The target is an acyl carrier protein from Actinomycetes.

Target sequence: MNSSQAVPTATTPEAAFEEAVFEEVGGMLHAVLGEYGGVVDAGITMDTRFHDDLDLESIDLVTLGGHLQARYGELVNFAEYLAGLGLEEIIDLTVGQLVEHITGCLRAAEER

Starting antibody Fv, numbered sequentially along each chain: VH: QITLKESGPTLVKPTQTLTLTCTFSGFPPNLLRTVDSWIRQPPGKALEWLASIYLEVVIYYNPSLKSRLTVTKDTSKNQVVLTMTNMDPVDTATYYCARDKRFTLKYWGQGTLVTVSS VL: DIQMTQSPSSLSTSVGDRVTITCRASQDIDDDLAWYQQKPGKAPKLLIYDGDSLESGVASRFSGSGSGTDFTFTISSLQPEDVATYFCQQNYDATPTFGQGTKLEIK

Modelled complex:
Amino acid sequence: MNSSQAVPTATTPEAAFEEAVFEEVGGMLHAVLGEYGGVVDAGITMDTRFHDDLDLESIDLVTLGGHLQARYGELVNFAEYLAGLGLEEIIDLTVGQLVEHITGCLRAAEER
Amino acid sequence: QITLKESGPTLVKPTQTLTLTCTFSGFPPNLLRTVDSWIRQPPGKALEWLASIYLEVVIYYNPSLKSRLTVTKDTSKNQVVLTMTNMDPVDTATYYCARDKRFTLKYWGQGTLVTVSS
Amino acid sequence: DIQMTQSPSSLSTSVGDRVTITCRASQDIDDDLAWYQQKPGKAPKLLIYDGDSLESGVASRFSGSGSGTDFTFTISSLQPEDVATYFCQQNYDATPTFGQGTKLEIK
């Protein structure tokens, strides 16, 4: 689009909701990584990678899955989500990809 | 069965801080998408949106009032609290809380009239 | 922010008449517009969402139309219980704004 067109600069409601999911997932990640906090004190972003940036172990993944299930219920099963990915996708997985998955699950389950 | 109830003072003096609490009841446990909002309406005038909280953590404020507003949410008490500083007679209004799963305003409280005068 | 201009500000008409209220947005908001009814002393009630979708339990005499910047709310045949103030609200962005409202009275 050219620069002369009116483009909304405000956050959309769906973007605000995604931001809320990101903040909640970030809180769960900080809780899981608490004693390892020095590595993550620089901040978690949507581009943060589970494998390379967070150095998560299998125990951390189980605990994170527990937090996700407690917060979002059966709609979000982290183990099933990971099982559906190929090895390269898991190695490259970002916090943002998880957030987008959760947001999609919650949107699909929402009813008026 | 679903209800929202605003509670707090009905008379406030200029410069004081207003604190209002919205208490939710009758909603299913484990709501997955919530947008909780505060709206006010001066007598005989238009509605004005004040703030909304997305889930429990992300808050947007009316830009013209942002420096005066704070919203907090306590899910364990089913409450959302509005704090508005430096009240003035022009802030006299009925204050409403509202909740929706979508970005409209489906569920409203009955409203509470707050009068600001000396 | 997105400004909503509603007209008329007040309207007095007879039972059985067709009522039309308009709302104009200061920018294109797709169909992200809602209409509310507020009876004296009561909280607002959602009638129409997404520009033209009737909320569950709302009488079929109420309707909405439009998209983009120009929206219309219609009562096909005014009833005595429809005395209220009606207003529009955009939810295109996370900072919703309202029209000034239209006070509807029966002549």
């Amino acid at each position: 689009m050219n620069s002369s067109q009116a483009v909304p600069t405000a956050t959309t409601p769906e973007a605000a909701f995604e931001e809320a999911v990101f903040e909640e997932v970030g809180g769960m990640l900080h809780a899981v990584l608490g004693e390892y906090g020095g590595v993550v004190d620089a901040g978690i972003t949507m581009d943060t990678r589970f494998h390379d940036d967070l150095d998560l172990e299998s125990i951390d993944l189980v605990t994170l899955g527990g937090h996700l299930q407690a917060r979002y219920g059966e709609l979000v099963n982290f183990a099933e989500y990971l099982a559906g990915l190929g090895l390269e996708e898991i190695i490259d997985l970002t916090v943002g990809q998880l957030v987008e998955h959760i947001t999609g699950c919650l949107r699909a389950a929402e009813e008026r | 069965q679903i209800t929202l109830k605003e509670s707090g003072p009905t008379l406030v003096k200029p410069t004081q801080t207003l604190t209002l609490t919205c208490t939710f009841s009758g909603f299913p446990p484990n709501l997955l998408r919530t947008v909780d909002s505060w709206i006010r309406q001066p007598p005989g005038k238009a509605l004005e949106w004040l703030a909304s909280i997305y889930l429990e953590v992300v808050i947007y404020y009316n830009p013209s009032l942002k420096s005066r507003l704070t919203v907090t949410k306590d899910t364990s008490k089913n409450q959302v609290v509005l704090t508005m500083t430096n009240m003035d007679p022009v802030d006299t209004a009925t204050y409403y809380c509202a909740r929706d799963k979508r970005f409209t305003l489906k569920y409203w409280g009955q409203g509470t009239l707050v009068t600001v005068s000396s | 922010d997105i400004q909503m201009t509603q007209s008329p500000s007040s309207l007095s008409t007879s039972v059985g008449d067709r009522v039309t209220i308009t709302c104009r947005a200061s920018q294109d908001i797709d169909d992200d517009l809602a209409w509310y009814q507020q009876k004296p002393g009561k909280a607002p009630k959602l009638l129409i969402y997404d520009g033209d979708s009737l909320e569950s339990g709302v009488a079929s005499r109420f309707s909405g139309s439009g998209s983009g910047t120009d929206f219309t709310f219609t009562i096909s045949s005014l009833q005595p219980e429809d005395v209220a103030t009606y207003f529009c609200q955009q939810n295109y962005d996370a900072t919703p704004t309202f029209g000034q409202g239209t006070k509807l009275e029966i002549k």

All structures and binding outcomes here are predicted, not measured.

The first step makes H:L32→W and H:L55→W (H: and L: mark the antibody's heavy and light chains; target residues have no prefix). The pair is expected to hurt badly against the starting design, which remains the reference. H:L32 originally rests on Y72, L75 and L106, and H:L55 on F17, A20, V21 and E24. The variant cannot be placed reliably, so crowding by the tryptophans is only a guess.

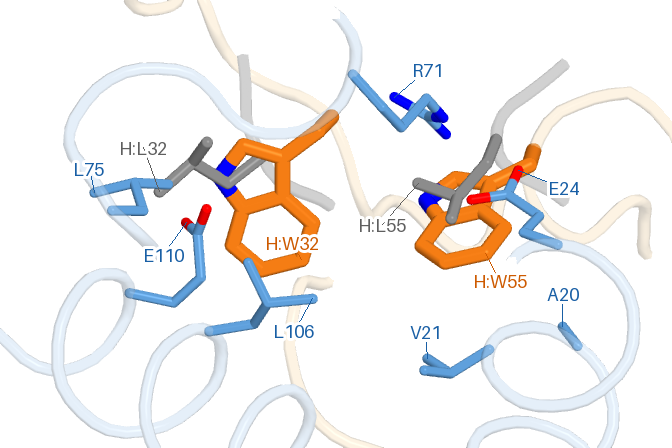
H:L55→W and H:L32→W near A20, V21, L75 and L106, with old side chains gray, new ones orange and target residues blue. These views use one predicted model apiece and draw its polar contacts as dashes; the description keeps to bonds found in a majority of the models.

Next, H:Y60→R with L:Y92→F is expected to hurt severely. In the reference, H:Y60 lies against T11 and A16 and hydrogen-bonds to E19, while L:Y92 only grazes T12 and P13. The heavy-chain tyrosine has more to lose, but no dependable model of the complex emerges to assign blame.

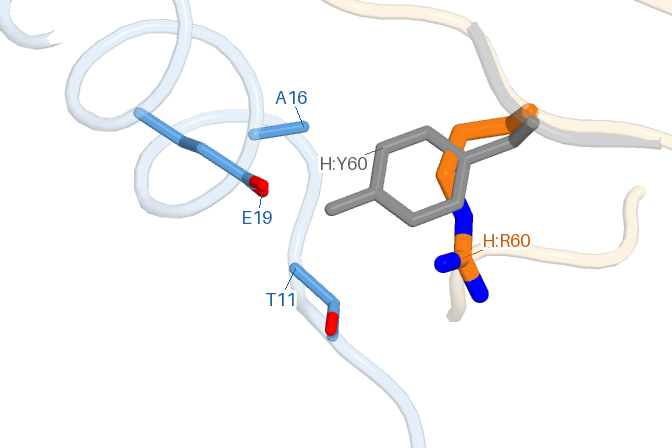
H:Y60→R, overlaid on the reference pose, beside T11, A16 and E19.

H:I59→V alone is expected to help, and it enters the reference. Neither side chain touches the target steadily, and H:K101 loses its contact with E110, so the contacts do not explain the gain.

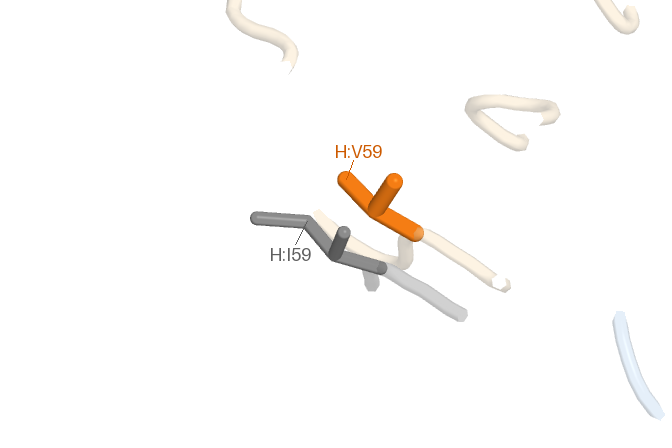
H:I59→V, with no target residue near enough to draw.

Combining H:V58→K, H:D100→L and H:L105→I is expected to help, and all three are carried forward. Where valine merely leans on E19, A20 and E23, lysine forms salt bridges with both glutamates. The charges match, but the credit could equally belong to the two CDR-H3 mutations, which make no steady target contact yet may shape their loop.

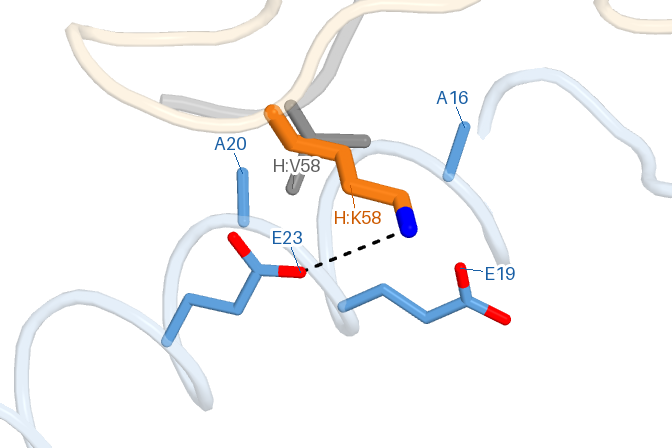
H:V58→K beside E19, A20 and E23.

The following step joins H:Y54→V, H:K58→N and L:A94→L, and is expected to hurt greatly. Valine gives up the tyrosine's contact with P13, and neutral asparagine forfeits both salt bridges. Leucine touches A10 through P13 and A16 but lacks the alanine's backbone hydrogen bond to T11. Any of these losses could matter.

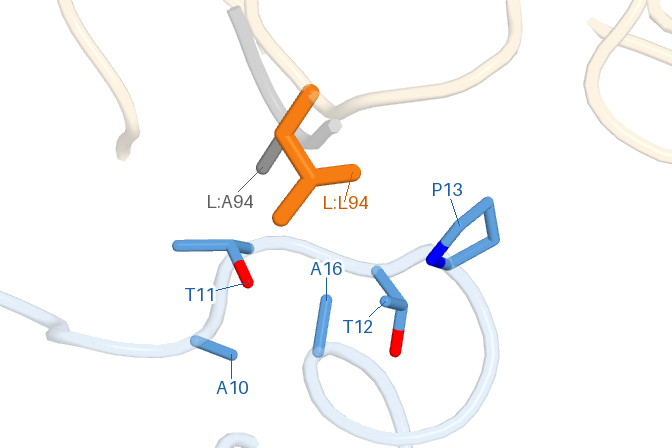
L:A94→L among A10, T11, T12, P13 and A16.

On its own, H:Y54→I is expected to hurt sharply. Tyrosine spans P13, A16 and F17, whereas isoleucine, like valine before it, exchanges P13 for A20. Aromatic rings stack well against proline, and a shorter, branched side chain probably cannot replace that flat surface.

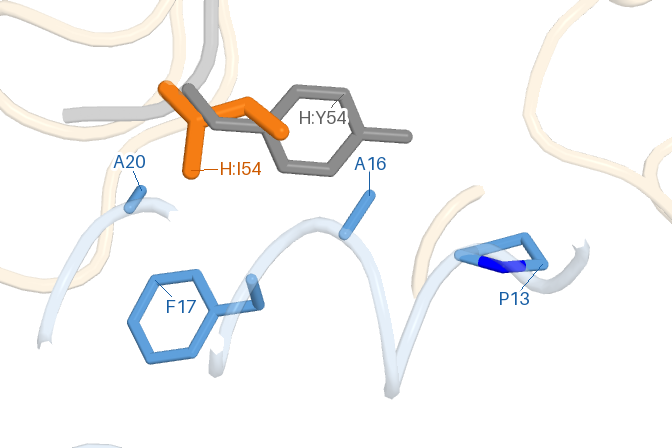
H:Y54→I against P13, A16, F17 and A20.

Together, H:L55→H and H:E56→Y are expected to hurt a great deal. Histidine keeps the leucine's partners and adds a hydrogen bond to E24, while tyrosine bonds to the backbone of R71. However, the backbone bond from H:E56 to E24 disappears, and H:L32 leaves Y72 and L75. A polar ring may also be a poor neighbor for hydrophobic F17 and V21.

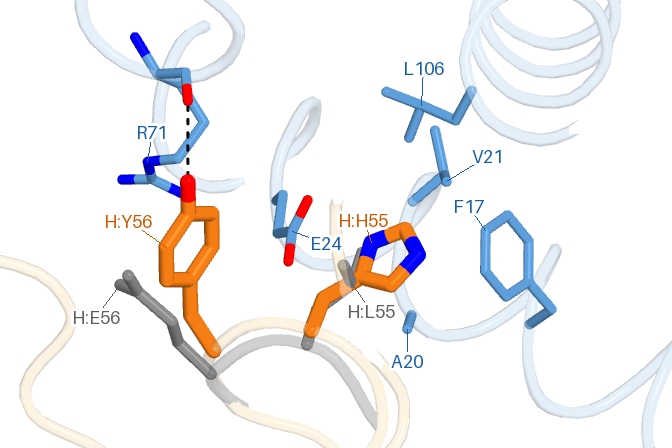
H:L55→H and H:E56→Y near F17, V21, E24 and R71.

Three histidines come next, H:Y60→H, H:F103→H and L:A94→H, and are expected to hurt heavily. The original residues supply hydrogen bonds to E19 and T11 and cover P13, E14 and F17. The variant's placement is too uncertain to tell which interactions fail.

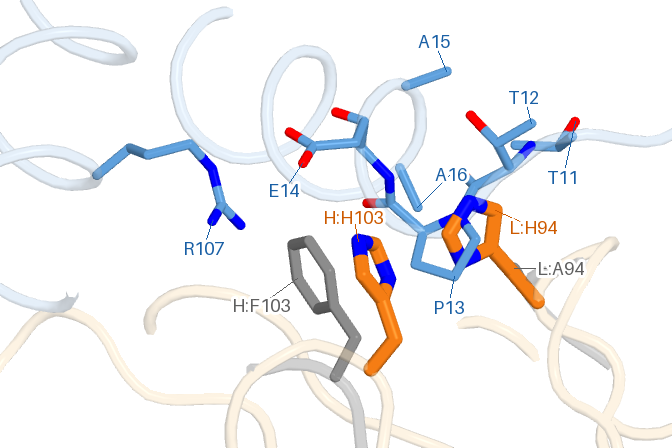
L:A94→H and H:F103→H, overlaid on the reference pose, near T11, P13, E14 and R107.

The set H:P28→S, H:L55→G and H:K58→V is expected neither to help nor to hurt, so the reference stands. Glycine surrenders nearly all the leucine's packing, valine drops the salt bridges, and H:S28 makes no steady contact. An even result despite these losses suggests that something in the set compensates.

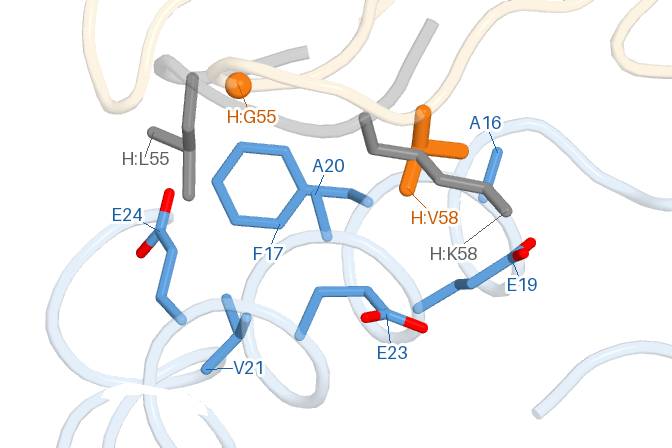
H:K58→V and H:L55→G facing F17, E19, A20, E23 and E24.

Reversing a charge with H:E56→K is expected to hurt. Lysine removes a like-charge pairing with E24 and keeps both the backbone bond to it and the contact with R71. Elsewhere, though, H:L32 loses Y72 and L75, and H:R33 stops packing against E110. Those shifts may outweigh the local relief, but the contacts do not settle the cause.

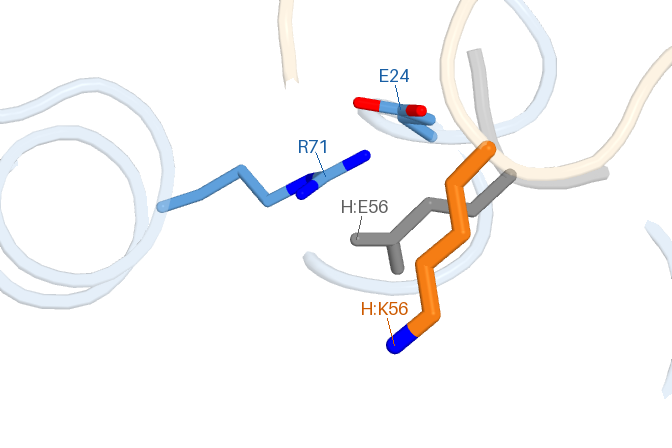
H:E56→K beside E24 and R71.

With H:F103→R, binding is expected to stay about level, and the mutation is not kept. Arginine retains P13 but lets go of E14 and F17, while H:V35 gains contact with F17. The arginine's long aliphatic stem may stand in for the ring against the proline.

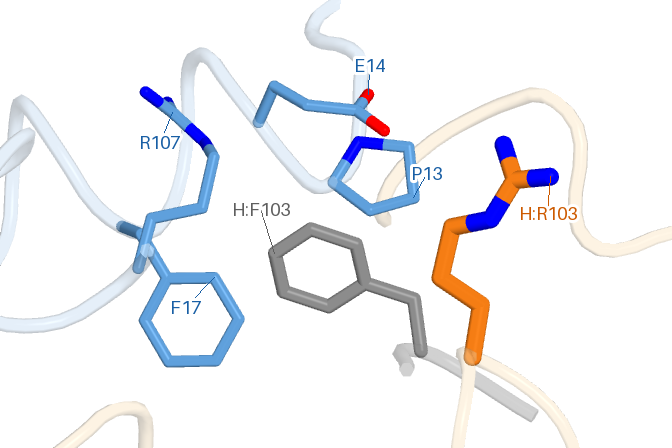
H:F103→R near P13, E14, F17 and R107.

Pairing H:P28→S with H:K58→V is expected to help greatly, and this variant becomes the reference. Valine sits on E19 and A20 without salt bridges. Serine has no steady target contact, but its loop, CDR-H1, engages differently: H:N30 and H:R33 hydrogen-bond to the backbones of A109 and R71, respectively, and H:L31 meets E110, while H:L32 releases Y72 and L75. Removing proline may free the loop, though neither mutation is tested alone. This variant differs from the earlier glycine-bearing one only in keeping H:L55, which argues that the leucine's packing is valuable.

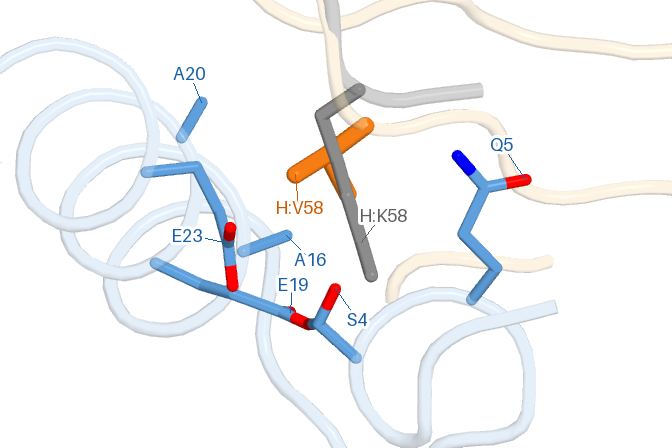
H:K58→V beside A16, E19, A20 and E23.

H:N30→S plus H:Y60→W is expected to hurt badly. Serine may be too short to reach A109, and tryptophan lacks the tyrosine hydroxyl suited to bonding with E19. Both ideas remain conjecture without a trustworthy model of the complex.

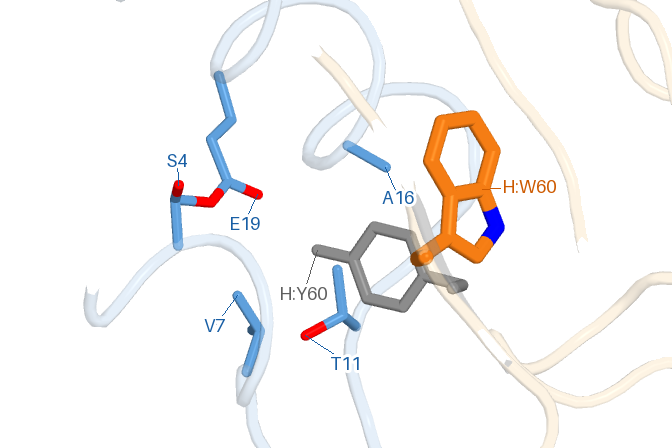
H:Y60→W, overlaid on the reference pose, near T11, A16 and E19.

Applied to the current reference, H:Y54→I is expected to hurt severely. Again P13 is traded for A20, and the newly formed CDR-H1 contacts with A109, E110 and the R71 backbone vanish too. The same result in two backgrounds strengthens the case for the ring.

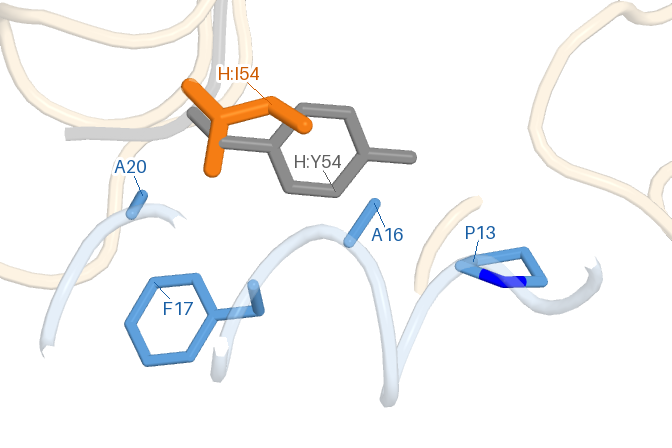
H:Y54→I with P13, A16, F17 and A20.

A step combining H:T34→K, H:L100→H and H:F103→Y is expected to hurt greatly. Tyrosine gains a hydrogen bond to R107 but loses F17, and the other two positions have little target contact before or after. H:N30 loses its bond to A109, and H:L31 and H:K101 part from E110, suggesting disturbed loops without singling out one mutation.

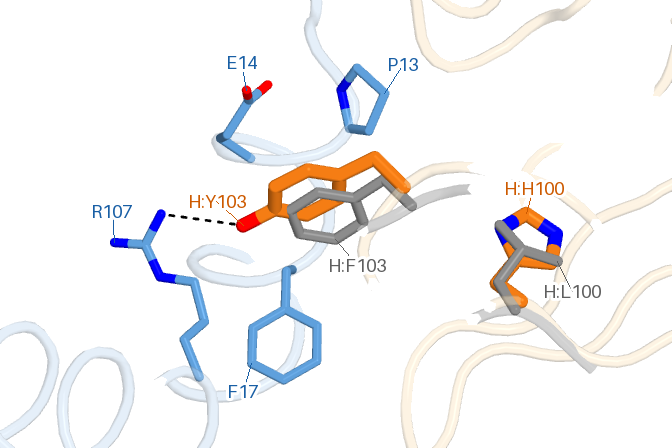
H:F103→Y and H:L100→H, shown with P13, E14, F17 and R107.

The best design of the series carries H:P28→S, H:I59→V, H:D100→L and H:L105→I. It has a confidently modelled interface and is predicted to bind far better than the start, although none of these four residues presses directly on the target.

Final sequence: VH: QITLKESGPTLVKPTQTLTLTCTFSGFSPNLLRTVDSWIRQPPGKALEWLASIYLEVVVYYNPSLKSRLTVTKDTSKNQVVLTMTNMDPVDTATYYCARLKRFTIKYWGQGTLVTVSS VL: DIQMTQSPSSLSTSVGDRVTITCRASQDIDDDLAWYQQKPGKAPKLLIYDGDSLESGVASRFSGSGSGTDFTFTISSLQPEDVATYFCQQNYDATPTFGQGTKLEIK

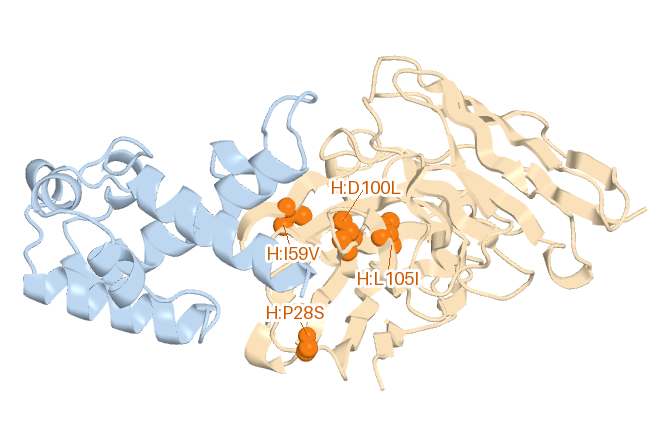
The final complex, with the target pale blue, the binder pale orange and side chains that differ from the start as orange spheres.

Against this target, the predictions favor a binder that lays CDR-H2 along the helix running from P13 to E24. The clearest preferences are tyrosine at H:54, covering P13, A16 and F17, and leucine at H:55, against F17, A20 and V21. Valine suffices at H:58, glutamate is preferred to lysine at H:56, and H:103 accepts phenylalanine or arginine against P13.

Around this core, the favored design hydrogen-bonds through H:Y60 to E19, through the L:A94 backbone to T11, and through H:N30 and H:R33 to the target backbone, though none of these positions is tested singly. The predictions argue against short, branched residues at H:54, paired tryptophans at H:32 and H:55, and the tested combinations that replace H:Y60. Acidic as the helix is, they give no general reward for adding positive charge.